Side-chain changes in a minibinder against a bacterial M15A peptidase protein

The target is a bacterial Peptidase M15A C-terminal domain-containing protein.

Target sequence: MDDWEYFTDEELYCPCCDGGEMKAAFMVRLVELRKALDFPFPISSGFRCKQHNANIGGVKNSYHLLGRAVDITLTHDQAYQVVAKAKEFGFFGVGVSQKGQNRFVHLDNRTQSAVTFFSY

Starting binder sequence: EEFYDEPENGIVQRFTWDENGEVTALPEVTIYTADKEKFIQFLRPVLRDMLGASEETIERIIAATKAAFDEAEQ

Predicted complex (target, then binder):
């Protein structure tokens, strides 16, 4: 089992095909961030295959398809803490969900020089 | 190939640094959203804690963002 500390295969991989692969460079930084903040990072979405991504309305060229993004279910205060540290840990794509009752923060390690902050 | 995750129906703002090291906001993609207030709520921690912007720059960017939101409501 290629466990990443703090994360299970079930939460990291595509629910429709039970497969996929998270990029190691991404996960190393995510584990570091999880350690630094010292609270749970429940993953609602990690790797997505193309079919699953399309089915849930994901964008065509999502970083989730590359295993370079996660959506983390967080409280309001936890989301602030994650957002504040995101760039330091190499996450230049940072999204916050404002639709309804489920808060989450999206992190991706895009290779662009600009930091992108967005809301769904 | 360009990869992204920002939605077509959301708020996106990009930040870079000018030649003096000051945080600069690139033009945002502004579309209707139910929760402009929550976006603003996160914007101060983003600018201050993640990006290291000065208080003057933070105030200017937040004010410009709010003005753009008001303009989009027409």
């Amino acid at each position: 089992m290629d466990d990443w500390e703090y994360f299970t295969d079930e939460e990291l991989y595509c629910p429709c095909c039970d497969g996929g692969e998270m990029k190691a460079a991404f996960m190393v930084r995510l584990v570091e961030l999880r350690k630094a903040l010292d609270f749970p990072f429940p993953i609602s979405s990690g790797f997505r295959c193309k079919q699953h991504n399309a089915n849930i309305g994901g964008v065509k060229n999502s970083y989730h398809l590359l295993g370079r993004a996660v959506d983390i279910t967080l409280t309001h205060d936890q989301a602030y803490q994650v957002v504040a540290k995101a760039k330091e840990f190499g996450f230049f794509g940072v999204g916050v969900s404002q639709k309804g009752q489920n808060r989450f923060v999206h992190l991706d390690n895009r290779t662009q020089s600009a930091v992108t902050f967005f809301s769904y | 190939e360009e990869f992204y995750d920002e939605p077509e129906n959301g708020i996106v703002q990009r930040f870079t640094w000018d030649e003096n090291g000051e945080v600069t906001a690139l033009p945002e993609v502004t579309i209707y959203t139910a929760d402009k207030e929550k976006f603003i709520q996160f914007l101060r921690p983003v600018l201050r804690d993640m990006l290291g912007a000065s208080e003057e720059t933070i105030e200017r960017i937040i004010a410009a963002t709010k003005a753009a939101f008001d303009e989009a409501e027409q």

All structures and binding effects described here are model predictions, and none is an experimental finding.

Mutant 1 is F3Y/Q13V. In the starting binder, loop residue F3 rests against target N61, Y63 and L66, and strand residue Q13 pairs its backbone with target F117. Predicted affinity is about the same, so the start remains the current lead. Y3 and V13 keep these contacts, probably because the ring is preserved and backbone pairing does not require glutamine.

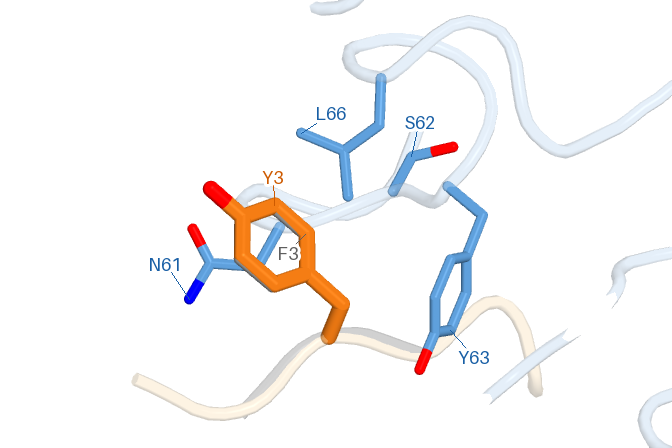
F3Y beside target N61, Y63 and L66, with the old side chain gray, the new one orange and target residues blue. Only one of the repeated predictions is pictured each time, with dashes for its possible hydrogen bonds; the text follows the consensus of the predictions, so the two can differ.

Mutant 2 is F3Y/K36H/D49Y. F3 lies by target Y63; in the binder's first helix, K36 has no lasting target contact and D49 touches target A84. The set is computed to be roughly neutral. Y3 and Y49 keep the same partners and H36 finds none, which suggests that the new side chains add little useful surface.

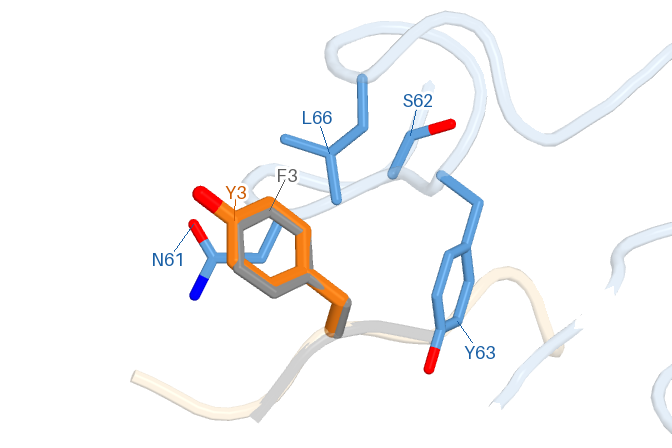
F3Y with target N61, S62, Y63 and L66.

Mutant 3 is E6L/P7H, in the binder's opening loop. E6 forms a salt bridge with target R110 and touches target F118, while P7 sits against target F118 and Y120. The result is a large predicted loss. The binder cannot be placed reliably, but leucine cannot form the salt bridge, and removing proline may loosen the loop.

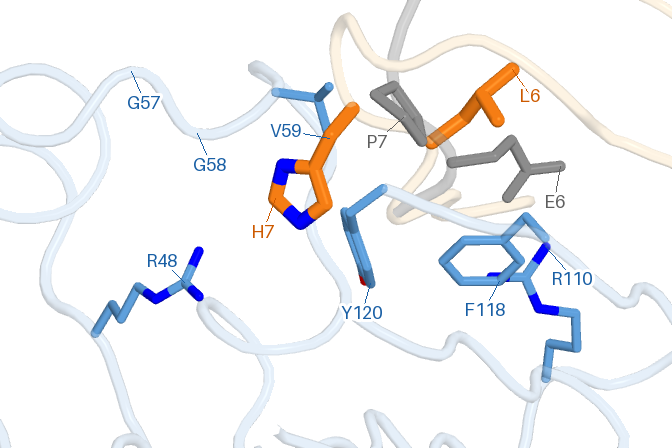
E6L/P7H near target V59, R110, F118 and Y120.

Mutant 4 is F3W/Q41E/V46L. F3 meets target N61, Y63 and L66. On the helix, Q41 hydrogen-bonds through its backbone to target Y80, and V46 touches target F117. Predicted affinity is much lower. No dependable bound arrangement emerges; crowding by the larger W3 or L46 is possible, as is a cost from the added charge.

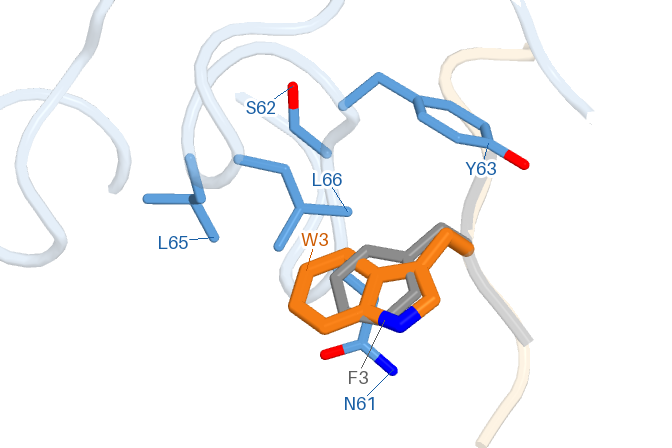
F3W among target N61, Y63, L65 and L66.

Mutant 5 is Q13V/F15L/F42M. Q13 and F15 pair their backbones with target F117 and V115, respectively, and helix residue F42 sits among target A79, Y80, V83, V96 and F117. The combination is computed to be favorable and becomes the current lead. Both pairings persist, L15 also leans on target V115, and M42 touches target Y80, V83 and F117. Binder T16, W17 and L43 gain contact with target A114, F92 and F117, respectively. Swapping rigid rings for more adaptable hydrophobic side chains may let the strand and helix settle, though no single change can be credited.

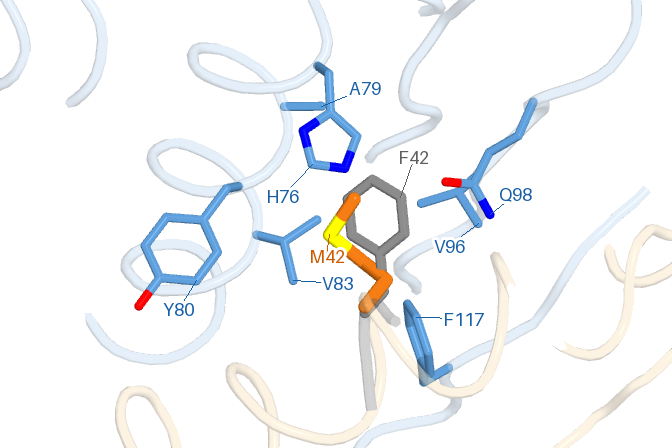
F42M with target A79, Y80, V83, V96 and F117.

Mutant 6 is I11A/L15Y/F39S. I11 pairs with the backbone of target S119, L15 with that of target V115, and helix residue F39 covers target F117, F118 and S119. This is expected to be a far weaker binder. S39 hydrogen-bonds to target S119, but binder positions 11, 13 and 15 lose their backbone pairing. The strand appears to peel away, perhaps through lost hydrophobic support or an oversized Y15.

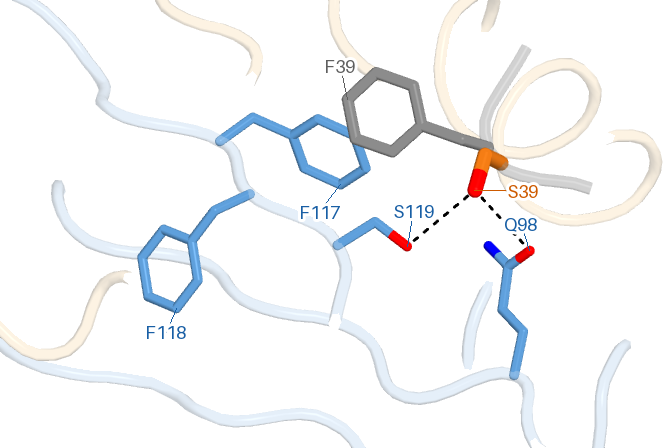
F39S beside target Q98, F117, F118 and S119.

Mutant 7 is P45I/M50Y, both on the helix. P45 touches target Y80, and M50 reaches target A84, K87 and V115. The pair is expected to hurt badly. I45 keeps its partner, whereas Y50 retains only target A84, and binder W17 loses target F92. A stiff tyrosine may fit poorly where methionine can bend, although I45 could contribute.

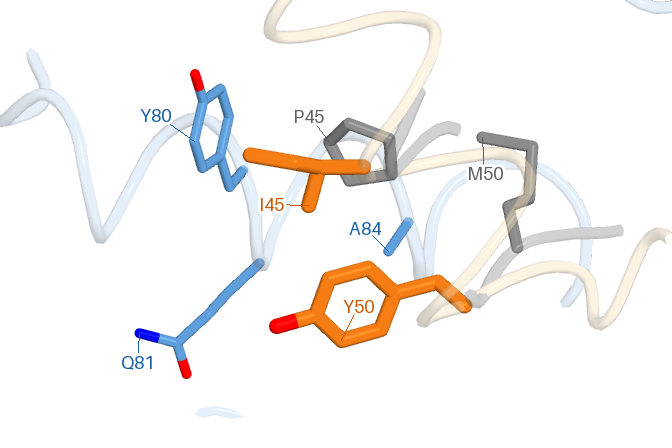
P45I/M50Y near target Y80, Q81 and A84, with the old binder laid onto the new pose.

Mutant 8 is E2I/F39L/L51F. The backbone of loop residue E2 hydrogen-bonds to target N61, F39 spans target F117 to S119, and helix residue L51 touches target K87. These changes are computed to be strongly unfavorable. The complex is too uncertain to yield contacts, but leucine may cover the target strand less well than the F39 ring.

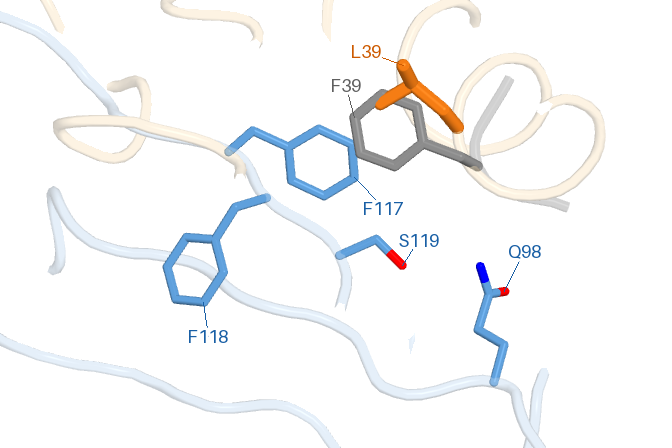
F39L overlaid on the earlier pose, with target F117, F118 and S119.

Mutant 9 is F3Y/E6D/W17Q. F3 lies against target Y63, E6 bridges to target R110, and strand residue W17 contacts target K87, F92 and V115. A large predicted loss follows. There is no trustworthy geometry to inspect. The shorter aspartate may struggle to reach the arginine, and glutamine lacks tryptophan's broad hydrophobic face.

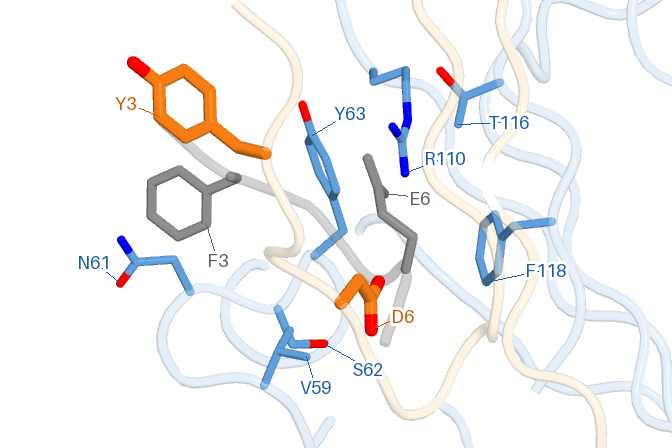
F3Y/E6D overlaid on the earlier pose, with target N61, Y63, R110 and F118.

Mutant 10 is D5N/I11M/L15N. Loop residue D5 hydrogen-bonds to target S62 and the target Y63 backbone, close to the like-charged target D108. I11 and L15 pair with target S119 and V115. Predicted affinity is far lower, and the binder's placement is unresolved. Any relief of charge repulsion seems outweighed, possibly because asparagine suits the hydrophobic strand position 15 poorly.

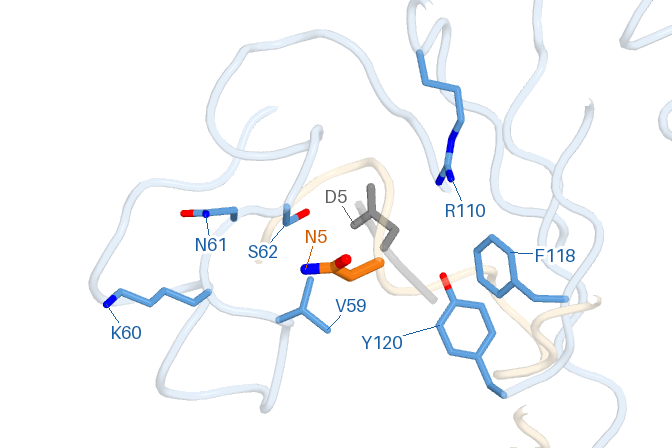
D5N overlaid on the earlier pose, near target N61, S62, R110 and F118.

Mutant 11 is D5E/L15F. D5 sits against target S62 and H106, and L15 against target V115. This is expected to be a weaker binder. E5 keeps the hydrogen bonds and adds target F118, and F15 holds target V115, but binder W17 loses target F92 and binder M50 loses target V115. The restored ring may displace its neighbors, or the longer acid may strain the loop.

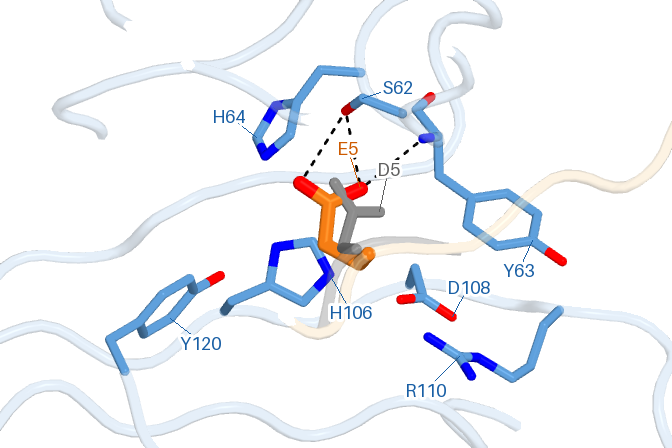
D5E among target S62, Y63, H106 and D108.

Mutant 12 is F3T/D49V. F3 spans target N61, Y63 and L66, while D49 only grazes target A84. The pair is computed to be very unfavorable. V49 now rests on target A84, but T3 reaches only target Y63, and binder M50 loses target A84. Threonine is probably too small to replace the ring, and valine may compete with M50.

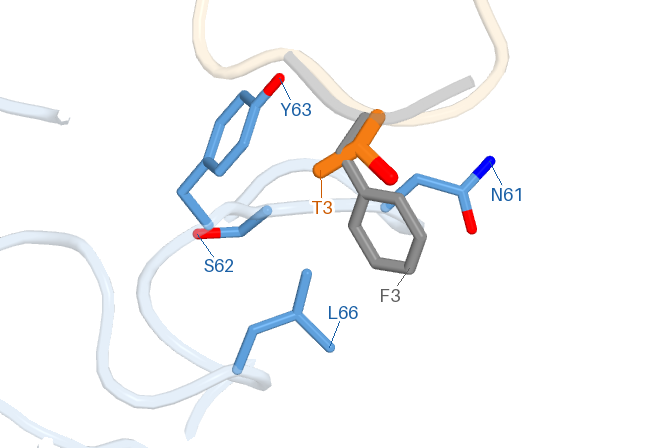
F3T beside target N61, Y63 and L66.

Mutant 13 is V12E/M50Y. Strand residue V12 touches target F118, and M50 lies among target A84, K87 and V115. The predicted loss is large. No reliable complex is obtained. A charge against the target's phenylalanine is plausibly costly, and M50Y, shared with mutant 7, is again suspect without being isolated.

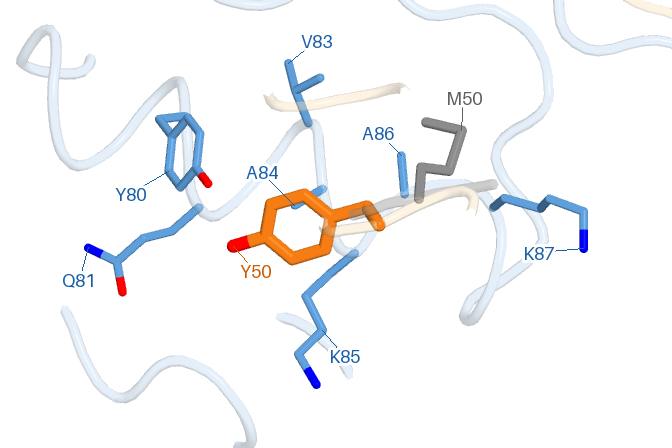
M50Y overlaid on the earlier pose, with target V83, A84 and K87.

Mutant 14 is F3W/E6W. F3 contacts the target loop around Y63, and E6 contacts target R110 and F118. Together the changes are expected to hurt severely. The new contacts cannot be assigned, but the likely costs are the missing salt bridge and the extra bulk in the binder's loop.

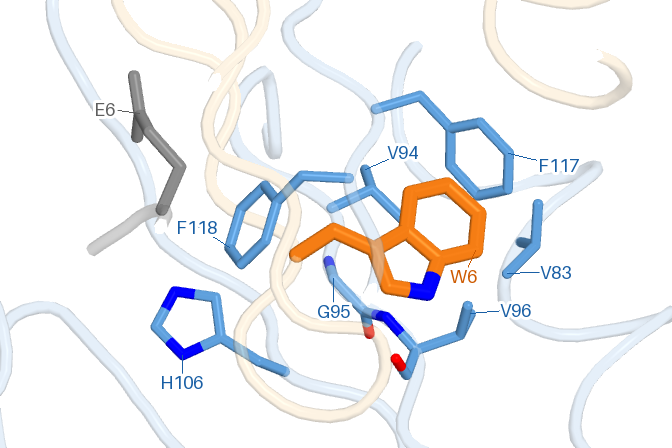
E6W overlaid on the earlier pose, with target V96, H106, F117 and F118.

Mutant 15 is F3L/R14S/K38M. F3 meets target N61, Y63 and L66. Strand residue R14 hydrogen-bonds to target T116 and helix residue K38 to target Q98, near the like charges of target R110 and R103, respectively. Predicted affinity is lower. L3 keeps the ring's partners, S14 merely brushes target V115, and M38 touches target V96 and Q98 without hydrogen bonding. The lost polar contacts may matter more than the relieved repulsion.

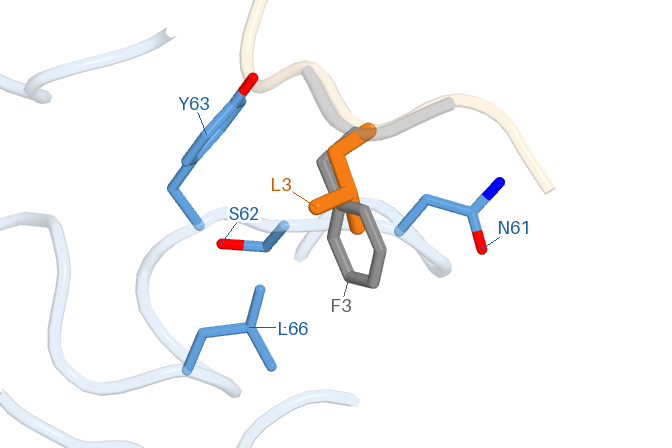
F3L with target N61, Y63 and L66.

Mutant 16 is F3H/G10T/L15E. F3 rests by target Y63, loop residue G10 hardly reaches target S119, and L15 lies on target V115. The set is computed to be highly unfavorable. With no credible placement, the cause is uncertain: E15 would put a charge against a hydrophobic residue, and threonine may resist a turn that glycine allows.

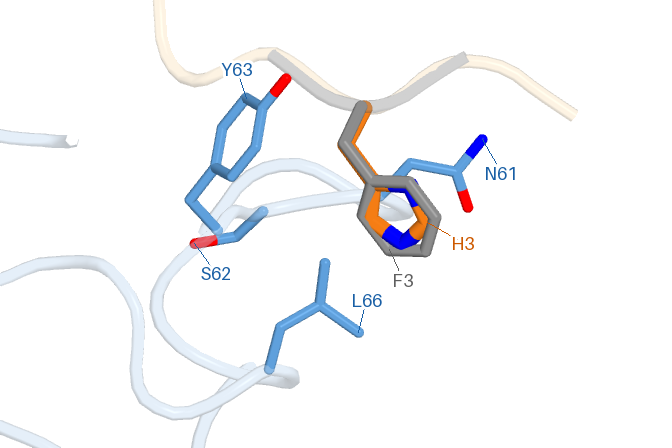
F3H near target N61, Y63 and L66.

Mutant 17 is F3Y/Y4M/D5Q. F3 touches target Y63, Y4 rests on target V59 and pairs its backbone with target N61, and D5 hydrogen-bonds to target S62. A much weaker binder is expected. Its bound position is unclear; losing the Y4 ring and the short acid may undo the fit between the binder and target loops.

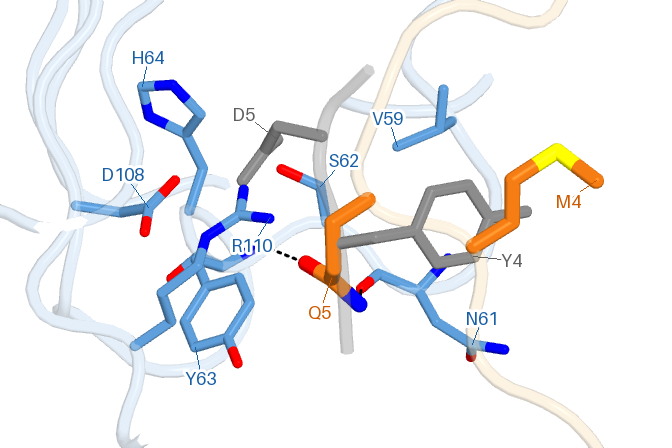
Y4M/D5Q with target V59, N61, S62 and Y63.

Mutant 18 is F3H/I11Q. F3 contacts target N61, Y63 and L66, and I11 pairs with the target S119 backbone. Predicted affinity drops sharply. Both new residues keep those contacts, and Q11 adds a hydrogen bond to target S119, while binder L15 and K38 lose packing against target V115 and Q98. The contacts at the changed positions do not explain the drop, though both side chains are more polar.

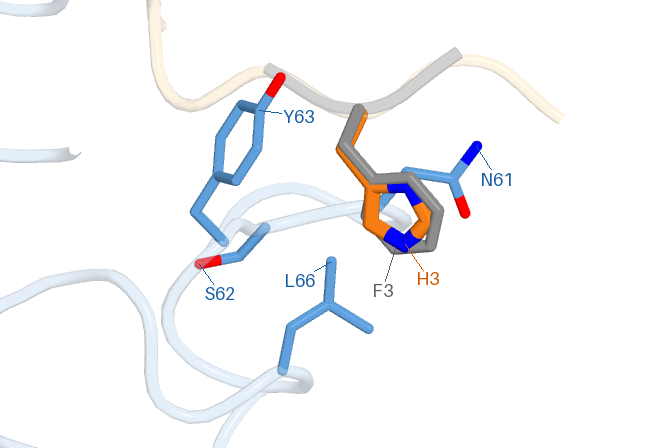
F3H alongside target N61, S62, Y63 and L66.

Mutant 19 is F3Y/P45V. F3 lies on target N61, Y63 and L66, and P45 on target Y80. The outcome is a large predicted gain, making this the current lead. Y3 keeps the same partners, V45 touches target A84 as well as Y80, and binder M42 gains target V96. Valine may help by extending hydrophobic contact and restoring a backbone NH to the helix. F3Y also appears in the neutral mutants 1 and 2, which points toward P45V, but neither change is tested alone.

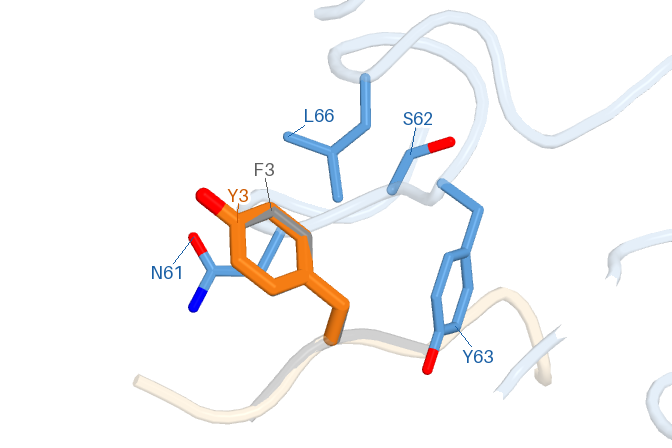
F3Y against target N61, Y63 and L66.

The best design overall is mutant 19, which carries F3Y/Q13V/F15L/F42M/P45V and has much higher predicted affinity than the start.

Final binder sequence: EEYYDEPENGIVVRLTWDENGEVTALPEVTIYTADKEKFIQMLRVVLRDMLGASEETIERIIAATKAAFDEAEQ

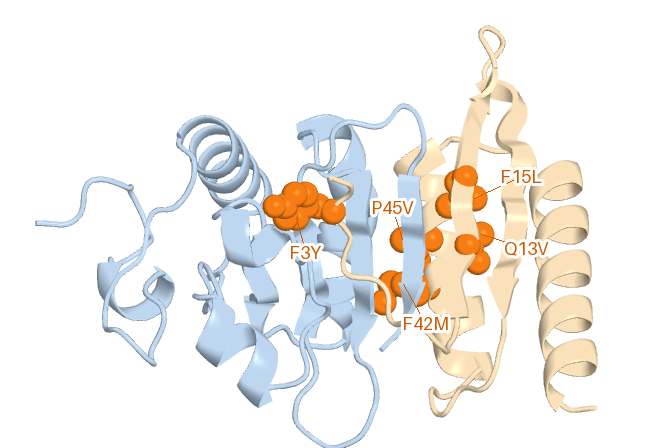
The final complex, with the target pale blue, the binder pale orange and side chains that differ from the start as orange spheres.

The predictions favor a binder that holds this target with a loop, a strand and a helix, although preferences at single positions are inferred from grouped changes. In the loop, they favor phenylalanine or tyrosine at position 3 against target Y63 and L66, Y4 on target V59, the short acid D5 at target S62, and E6 reaching target R110, followed by P7.

The strand pairs with target S119, F117 and V115 through binder positions 11, 13 and 15. Aliphatic residues are favored there and at position 12, along with R14 for target T116 and W17 for target F92. On the helix, the preferred set is K38 at target Q98, aromatic F39 over the target strand, and hydrophobic M42, V45 and M50 along target Y80, V83 and A84.

The predictions argue against tryptophan, histidine or threonine at binder position 3, polar replacements at 11, 12, 15 or 17, smaller residues at 39, and tyrosine at 50. They also disfavor combinations that give up the E6 salt bridge or replace hydrogen-bonding charged residues, even those sitting near a like charge on the target.